The starting design is an antibody Fv set against a bacterial DUF86 domain-containing protein, with loops from both the heavy chain and the light chain resting on the target's helices. Residues are numbered sequentially along each chain shown, rather than by an antibody convention.

Target sequence: MQLEEKTLLHDVLIAAERIKSFTHGKDFPTYQIDDMLRAAVERQLEIIGEALNQLSRTNPDLAGRITEYQRIIAFRNILIHGYAQVDNRLVWSVVNDKLPILLVEVRRLLEE

Starting design: VH: QVQLVQSGAEVKKPGSSVKVSCKASGYGFWRFPYEWVRQAPGQGLEWMGIIVPIFDTTDYNQRFKGRVTITADESTSTAYMELSSLRSEDTAVYYCARGTPEQPNIIVLWGQGTLVTVSS VL: DIVMTQTPLSLSVTPGQPASISCRSSQSLVHGGVDFFLHWYLQKPGQSPQLLIYEVSKRFSGVPDRFSGSGSGTDFTLKISRVEAEDVGVYYCMQIAQEQLTFGQGTKLEIK

Co-folded model of the target and the binder:
Amino acid sequence: MQLEEKTLLHDVLIAAERIKSFTHGKDFPTYQIDDMLRAAVERQLEIIGEALNQLSRTNPDLAGRITEYQRIIAFRNILIHGYAQVDNRLVWSVVNDKLPILLVEVRRLLEE
Amino acid sequence: QVQLVQSGAEVKKPGSSVKVSCKASGYGFWRFPYEWVRQAPGQGLEWMGIIVPIFDTTDYNQRFKGRVTITADESTSTAYMELSSLRSEDTAVYYCARGTPEQPNIIVLWGQGTLVTVSS
Amino acid sequence: DIVMTQTPLSLSVTPGQPASISCRSSQSLVHGGVDFFLHWYLQKPGQSPQLLIYEVSKRFSGVPDRFSGSGSGTDFTLKISRVEAEDVGVYYCMQIAQEQLTFGQGTKLEIK
């Protein structure tokens, strides 16, 4: 694995761990009302999507080892384009259903 | 103007399945969660579940005990709700619904409804 | 699940007179000092539901100013200052504070 690819995966890991930390002990009603929490989580998801986008251009086979990486990249585009507000259940489902899988996969790739 | 256009009315026998479609006009189908809500004759609204098409993530009202399956097909901009092991009490109008870009966290747009009649 | 209880279930009103519909939740909908999670829908005869009031008190676009919403915590009210013939239908409150949405039983409004 090239140094640039390790750096991109490390950026994904750090951003994902920040989301885990930010949302620890929180529930959906709390997420819905906390503007700073929502902004922080959305920003970290943008960072993840951008890092995976760069990884997919450099090493598509490596990016392909991350479950649903193309959908994660597409989600970044939703977060950065054109809307005053993103659907909170959409973001919350990513945090609870997809983030744990991403964390496991990225940690594994970095240990190789 | 975005519309949610549902499939036509169906008559089904007990024990069978029904699959209702909900086609979203316009672009950006995958950008919104889609809700399914039913209404038995003379009764109130009952939430059935949601799909988040971009991640194919679903959540269901536990009252249906795994009889409901919600799916999405991005290539046709269509969400589907399938209800299996039909009973007479499943006779209802079935609606799909979602938010708008202006109000993404609130159900604003509703399909026209699909009457499903379960009878022997 | 949060249970939403509406009273009355049926309401017969002379045109021009006020109407009031109560909605109670089994759990508080207030989180972090805010109460955004209660919405009101009208289903006119033969039609799909339509949004009237969102986030407790905000009128949706095109909704006449004779409709108003109020309340907090577990108790919410929809008021119509002067009922008109076009207001006939079934009114539902709905909560989105939890990931599982629930509706009230509905209040049927009829003209005397």

Nothing here is measured: the structures are computed, and each change in affinity reflects how a structure prediction model rates that variant's interface.

In CDR-H1, heavy-chain W30 and R31 lie against the target's I78. In CDR-H2, heavy-chain F55 settles between two helices, among the target's R71, I72, F75, V94 and K98. CDR-H3 follows the target's loop from Q85 to D87. Just beyond it, the target's R89 forms a salt bridge with heavy-chain E35 and is flanked by heavy-chain I50 and light-chain I96 and L101. The light chain also covers a helical patch formed by the target's F28, P29, Q32 and I33. Each design below is made from, and compared with, the best so far, called the incumbent.

With heavy-chain P101→V, in CDR-H3, predicted affinity is essentially unchanged. The proline only grazes the target's Y83, and valine does the same. Removing the proline ring frees the backbone somewhat but brings no new packing, and the starting design remains the incumbent.

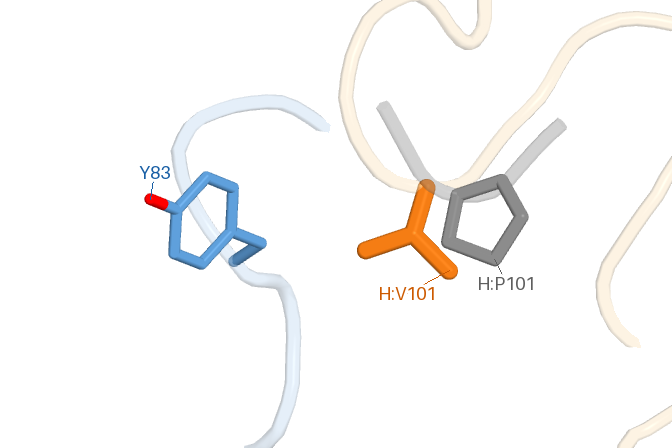
Heavy-chain P101→V beside the target's Y83, with the old side chain in gray, the new one in orange and the target in blue. Dashes in these pictures mark polar contacts in a single prediction; the text follows the consensus of the predictions, so the two can differ.

Light-chain F37→V, in CDR-L1, also leaves predicted affinity about level. The phenylalanine rests on the target's Q32 and I33, while the valine design cannot be placed with confidence. A much smaller side chain might be expected to give up useful packing, so the contacts do not explain the tolerance. Phenylalanine stays.

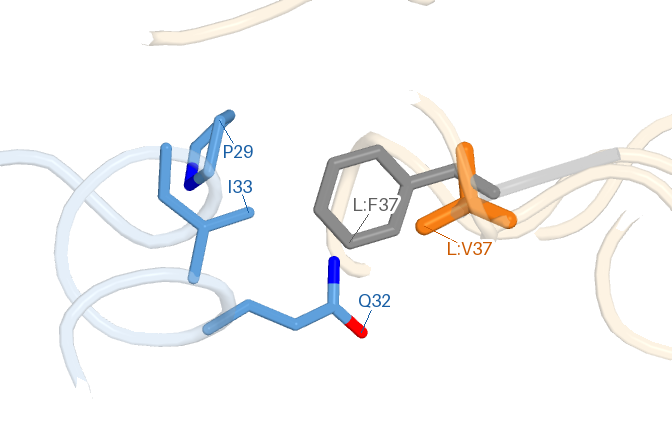
Light-chain F37→V with the target's P29, Q32 and I33.

Predicted affinity falls with heavy-chain N105→Y, in CDR-H3. The asparagine hydrogen-bonds to the backbone of the target's V86 and N88 and lies against D87 and N88. Bonds to a backbone demand the right reach and angle, which a long, rigid tyrosine probably cannot supply in place of a short amide. The variant has no reliable pose to confirm this, and it is set aside.

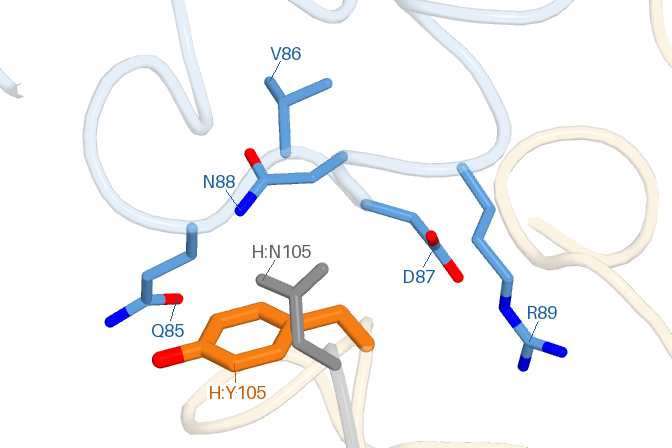
Heavy-chain N105→Y along the target's stretch from Q85 to R89.

Light-chain I96→T, in CDR-L3, makes predicted affinity rise sharply. Both residues hydrogen-bond through their backbone to the target's Q32, but threonine lacks the isoleucine's contact with the target's R89. Losing a contact can therefore accompany a gain. One reading is that a smaller, polar side chain is a better neighbour for a charged arginine already closely surrounded by the binder. This design becomes the incumbent.

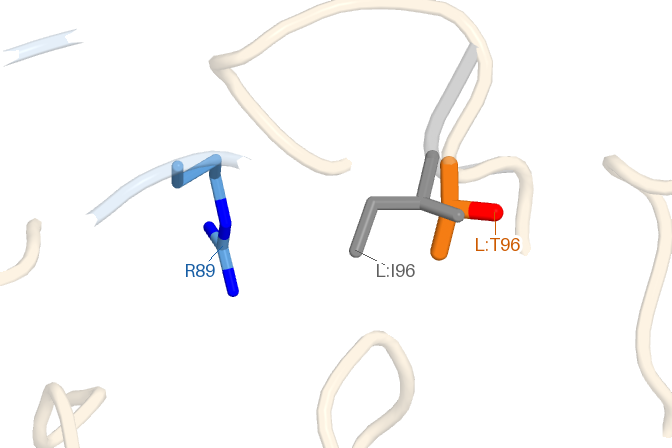
Light-chain I96→T next to the target's R89.

On this new background, heavy-chain P101→V leaves predicted affinity much as it was. Proline here brushes the target's A84 and Q85, whereas valine makes fuller contact with Y83 and A84. The extra packing brings no evident benefit, and the substitution is not kept.

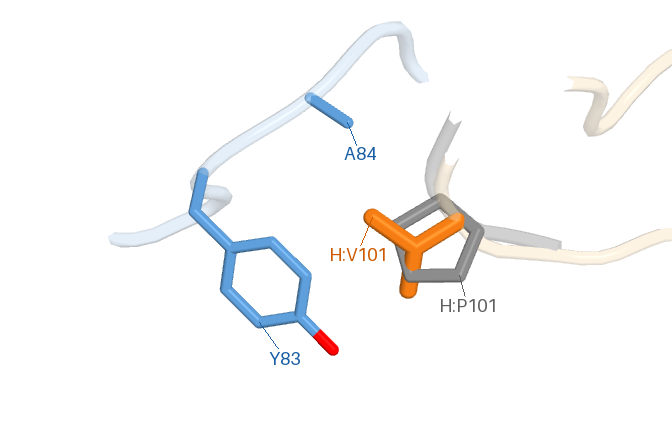
Heavy-chain P101→V with the target's Y83 and A84.

Predicted affinity holds steady with heavy-chain P101→I as well. Isoleucine, one carbon larger than valine, likewise trades light contact with the target's A84 and Q85 for packing against Y83 and A84. This part of the target seems to offer little reward for added aliphatic bulk, and the incumbent keeps its proline.

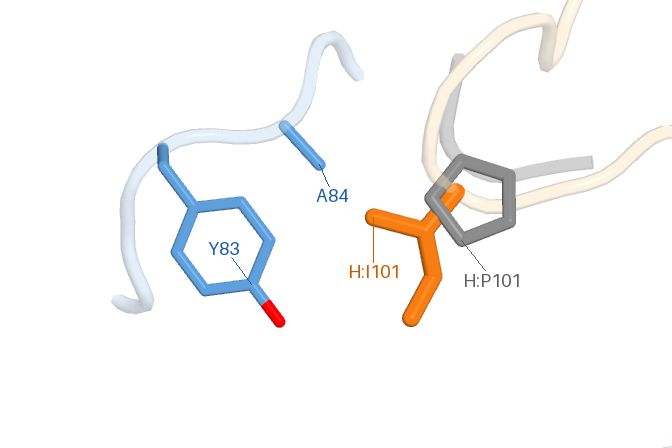
Heavy-chain P101→I with the target's Y83 and A84.

In the design carrying heavy-chain W30→L, in CDR-H1, predicted affinity rises by a wide margin. Tryptophan lies against the target's I78, while leucine only skims R71 and I78. A backbone hydrogen bond from heavy-chain P53 to the target's R71 disappears too. These losses do not account for the gain. The bulky indole may have hindered the seating of neighbouring loops, but that is conjecture. Leucine joins light-chain T96 in the new incumbent.

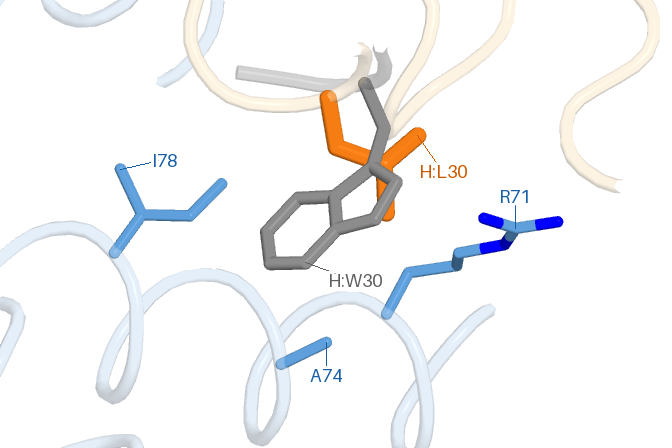
Heavy-chain W30→L near the target's R71, A74 and I78.

Heavy-chain P33→G, also in CDR-H1, brings a fall in predicted affinity. The proline ring sits against the target's D87, which glycine hardly reaches. Elsewhere, heavy-chain I54 gains contact with the target's L90, while heavy-chain I50 loses contact with the target's R89. Glycine removes both a packing surface and a restraint on the backbone, and either could contribute to the loss. Proline is retained.

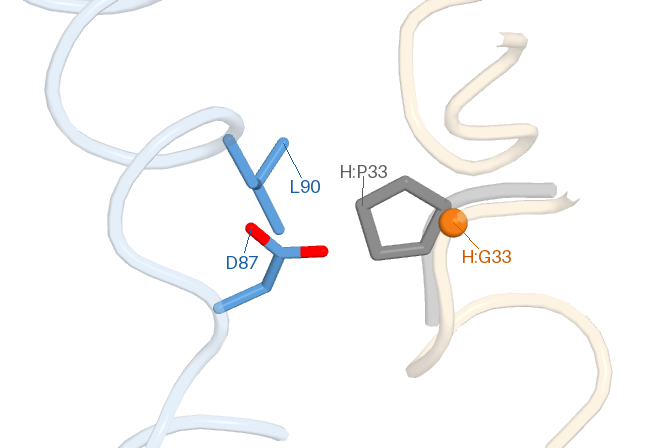
Heavy-chain P33→G with the target's D87 and L90.

With heavy-chain F55→D, in CDR-H2, predicted affinity falls steeply. The phenylalanine is surrounded by the target's hydrophobic I72, F75 and V94, together with R71 and K98, whose long carbon stems can also support a ring. The aspartate design yields no trustworthy pose. Two nearby positive charges might seem to invite an acid, but aspartate probably leaves the hollow unfilled and is costly to strip of water. The incumbent stands.

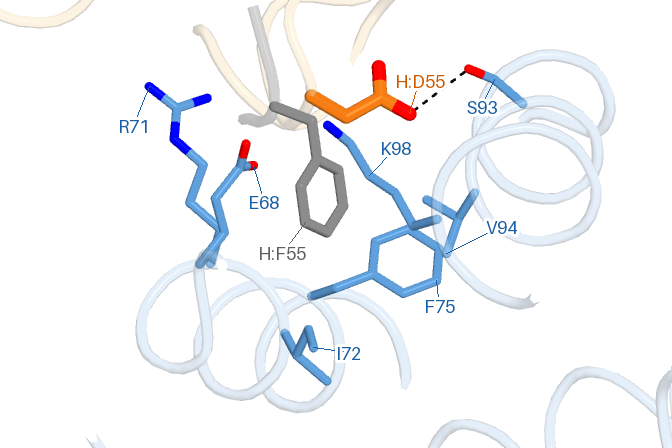
Heavy-chain F55→D among target residues including R71, I72, F75, V94 and K98.

Predicted affinity rises with heavy-chain T57→I, further along CDR-H2. Threonine makes only glancing contact with the target's S93, D97 and K98. Isoleucine fits against these residues and V94, plausibly extending the nonpolar patch around heavy-chain F55. That phenylalanine also gains contact with the target's E68, while heavy-chain I54 loses the target's A74. The substitution is carried forward into the incumbent.

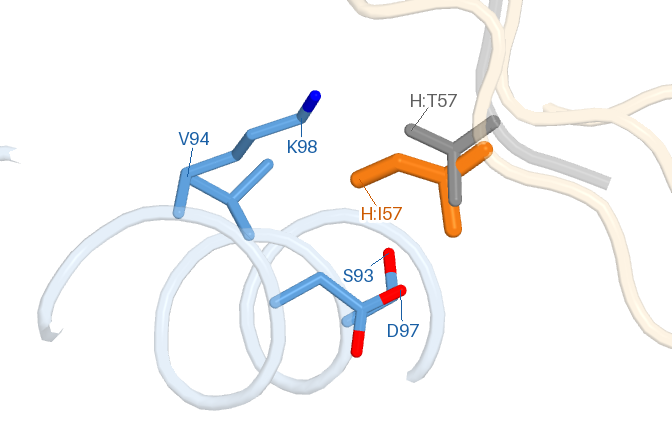
Heavy-chain T57→I facing the target's S93, V94, D97 and K98.

At the same position, heavy-chain I57→H produces a large fall in predicted affinity. Histidine keeps contact with the target's S93 and forms a hydrogen bond to D97, but gives up the packing against V94 and K98. Heavy-chain I54 gains a backbone hydrogen bond to the target's R71 and contact with A74, while heavy-chain P33 and F55 lose the target's L90 and E68, respectively. The new hydrogen bonds apparently cannot repay the lost packing, perhaps because water already satisfies those polar groups. Isoleucine stays.

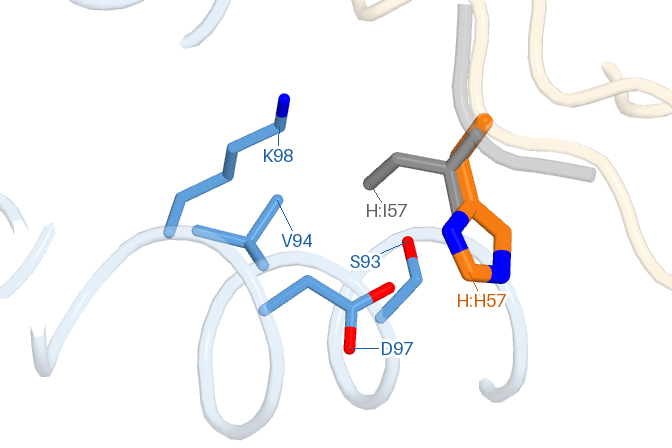
Heavy-chain I57→H facing the target's S93, V94, D97 and K98.

For heavy-chain P33→N, predicted affinity falls far below the incumbent's. Proline by now rests on both D87 and L90 of the target, and asparagine replaces that packing with a hydrogen bond to D87. Heavy-chain F55 also loses the target's E68, and heavy-chain I57 loses the target's V94. Taken with the glycine result, this suggests that the position needs proline's compact nonpolar ring, its hold on the loop's shape, or both. The design is set aside.

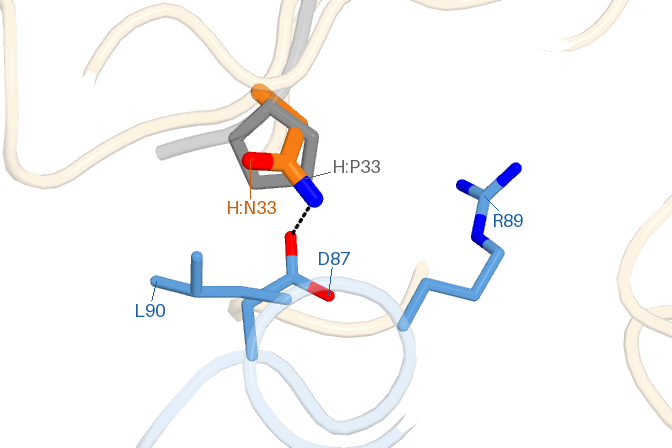
Heavy-chain P33→N with the target's D87, R89 and L90.

Heavy-chain F55→R makes predicted affinity fall sharply. In the incumbent, the ring touches the target's E68, R71, I72, F75, V94 and K98, but where the arginine would sit is uncertain. It could bring positive charge close to the target's R71 and K98. Since aspartate also fares badly, however, the simpler inference is that this hollow prefers a hydrophobic ring to a charge of either sign. Phenylalanine is kept.

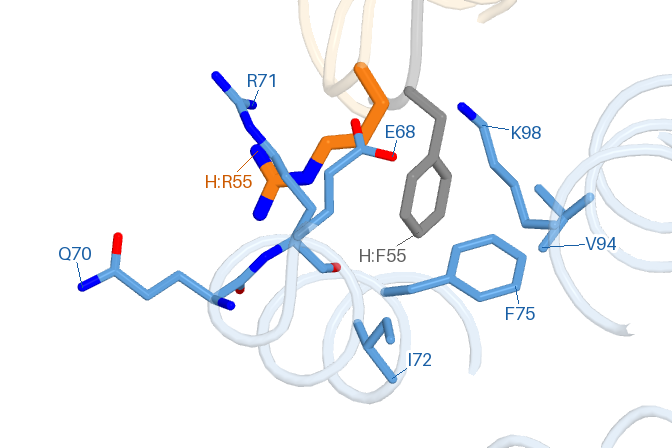
Heavy-chain F55→R, laid onto the earlier design's pose, among target residues including E68, R71, I72, F75, V94 and K98.

When heavy-chain P101→V is made on the current incumbent, predicted affinity scarcely moves. Proline lightly touches the target's A84 and Q85, and valine just reaches A84. As on the earlier backgrounds, the position appears peripheral, and the incumbent is unchanged.

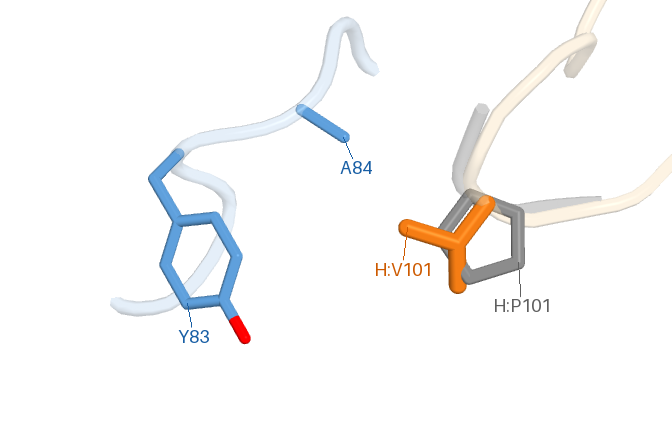
Heavy-chain P101→V near the target's Y83 and A84.

The best design overall carries light-chain I96→T + heavy-chain W30→L + heavy-chain T57→I. Its predicted affinity is far above that of the start, and its interface is modelled with confidence.

Final design: VH: QVQLVQSGAEVKKPGSSVKVSCKASGYGFLRFPYEWVRQAPGQGLEWMGIIVPIFDITDYNQRFKGRVTITADESTSTAYMELSSLRSEDTAVYYCARGTPEQPNIIVLWGQGTLVTVSS VL: DIVMTQTPLSLSVTPGQPASISCRSSQSLVHGGVDFFLHWYLQKPGQSPQLLIYEVSKRFSGVPDRFSGSGSGTDFTLKISRVEAEDVGVYYCMQTAQEQLTFGQGTKLEIK

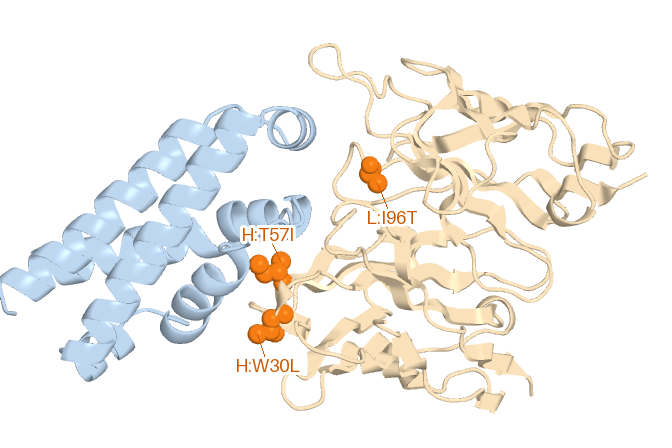
The whole final complex, with the target in pale blue, the binder in pale orange and the side chains that differ from the start as orange spheres.

Against this target, the predictions favor nonpolar packing from CDR-H2: an aromatic ring at heavy-chain 55 among the target's I72, F75 and V94, and a branched hydrophobic side chain at heavy-chain 57 along the helix from S93 to K98. They also favor proline at heavy-chain 33, against the target's D87 and L90, and a short amide at heavy-chain 105 that reaches the backbone of the target's N88. In the final model, the target's R89 and R71 form salt bridges with heavy-chain E35 and E74, respectively, and light-chain E99 lies against the target's F28, R89 and W92, although no substitution tests these contacts.

Smaller side chains are preferred at light-chain 96, where threonine outranks isoleucine, and at heavy-chain 30, where leucine outranks tryptophan. Heavy-chain 101 and light-chain 37 are indifferent to the aliphatic replacements tried. The predictions argue against charge at heavy-chain 55, a bulky ring at heavy-chain 105, glycine at heavy-chain 33, and trading close nonpolar packing for a hydrogen bond at heavy-chain 33 or 57.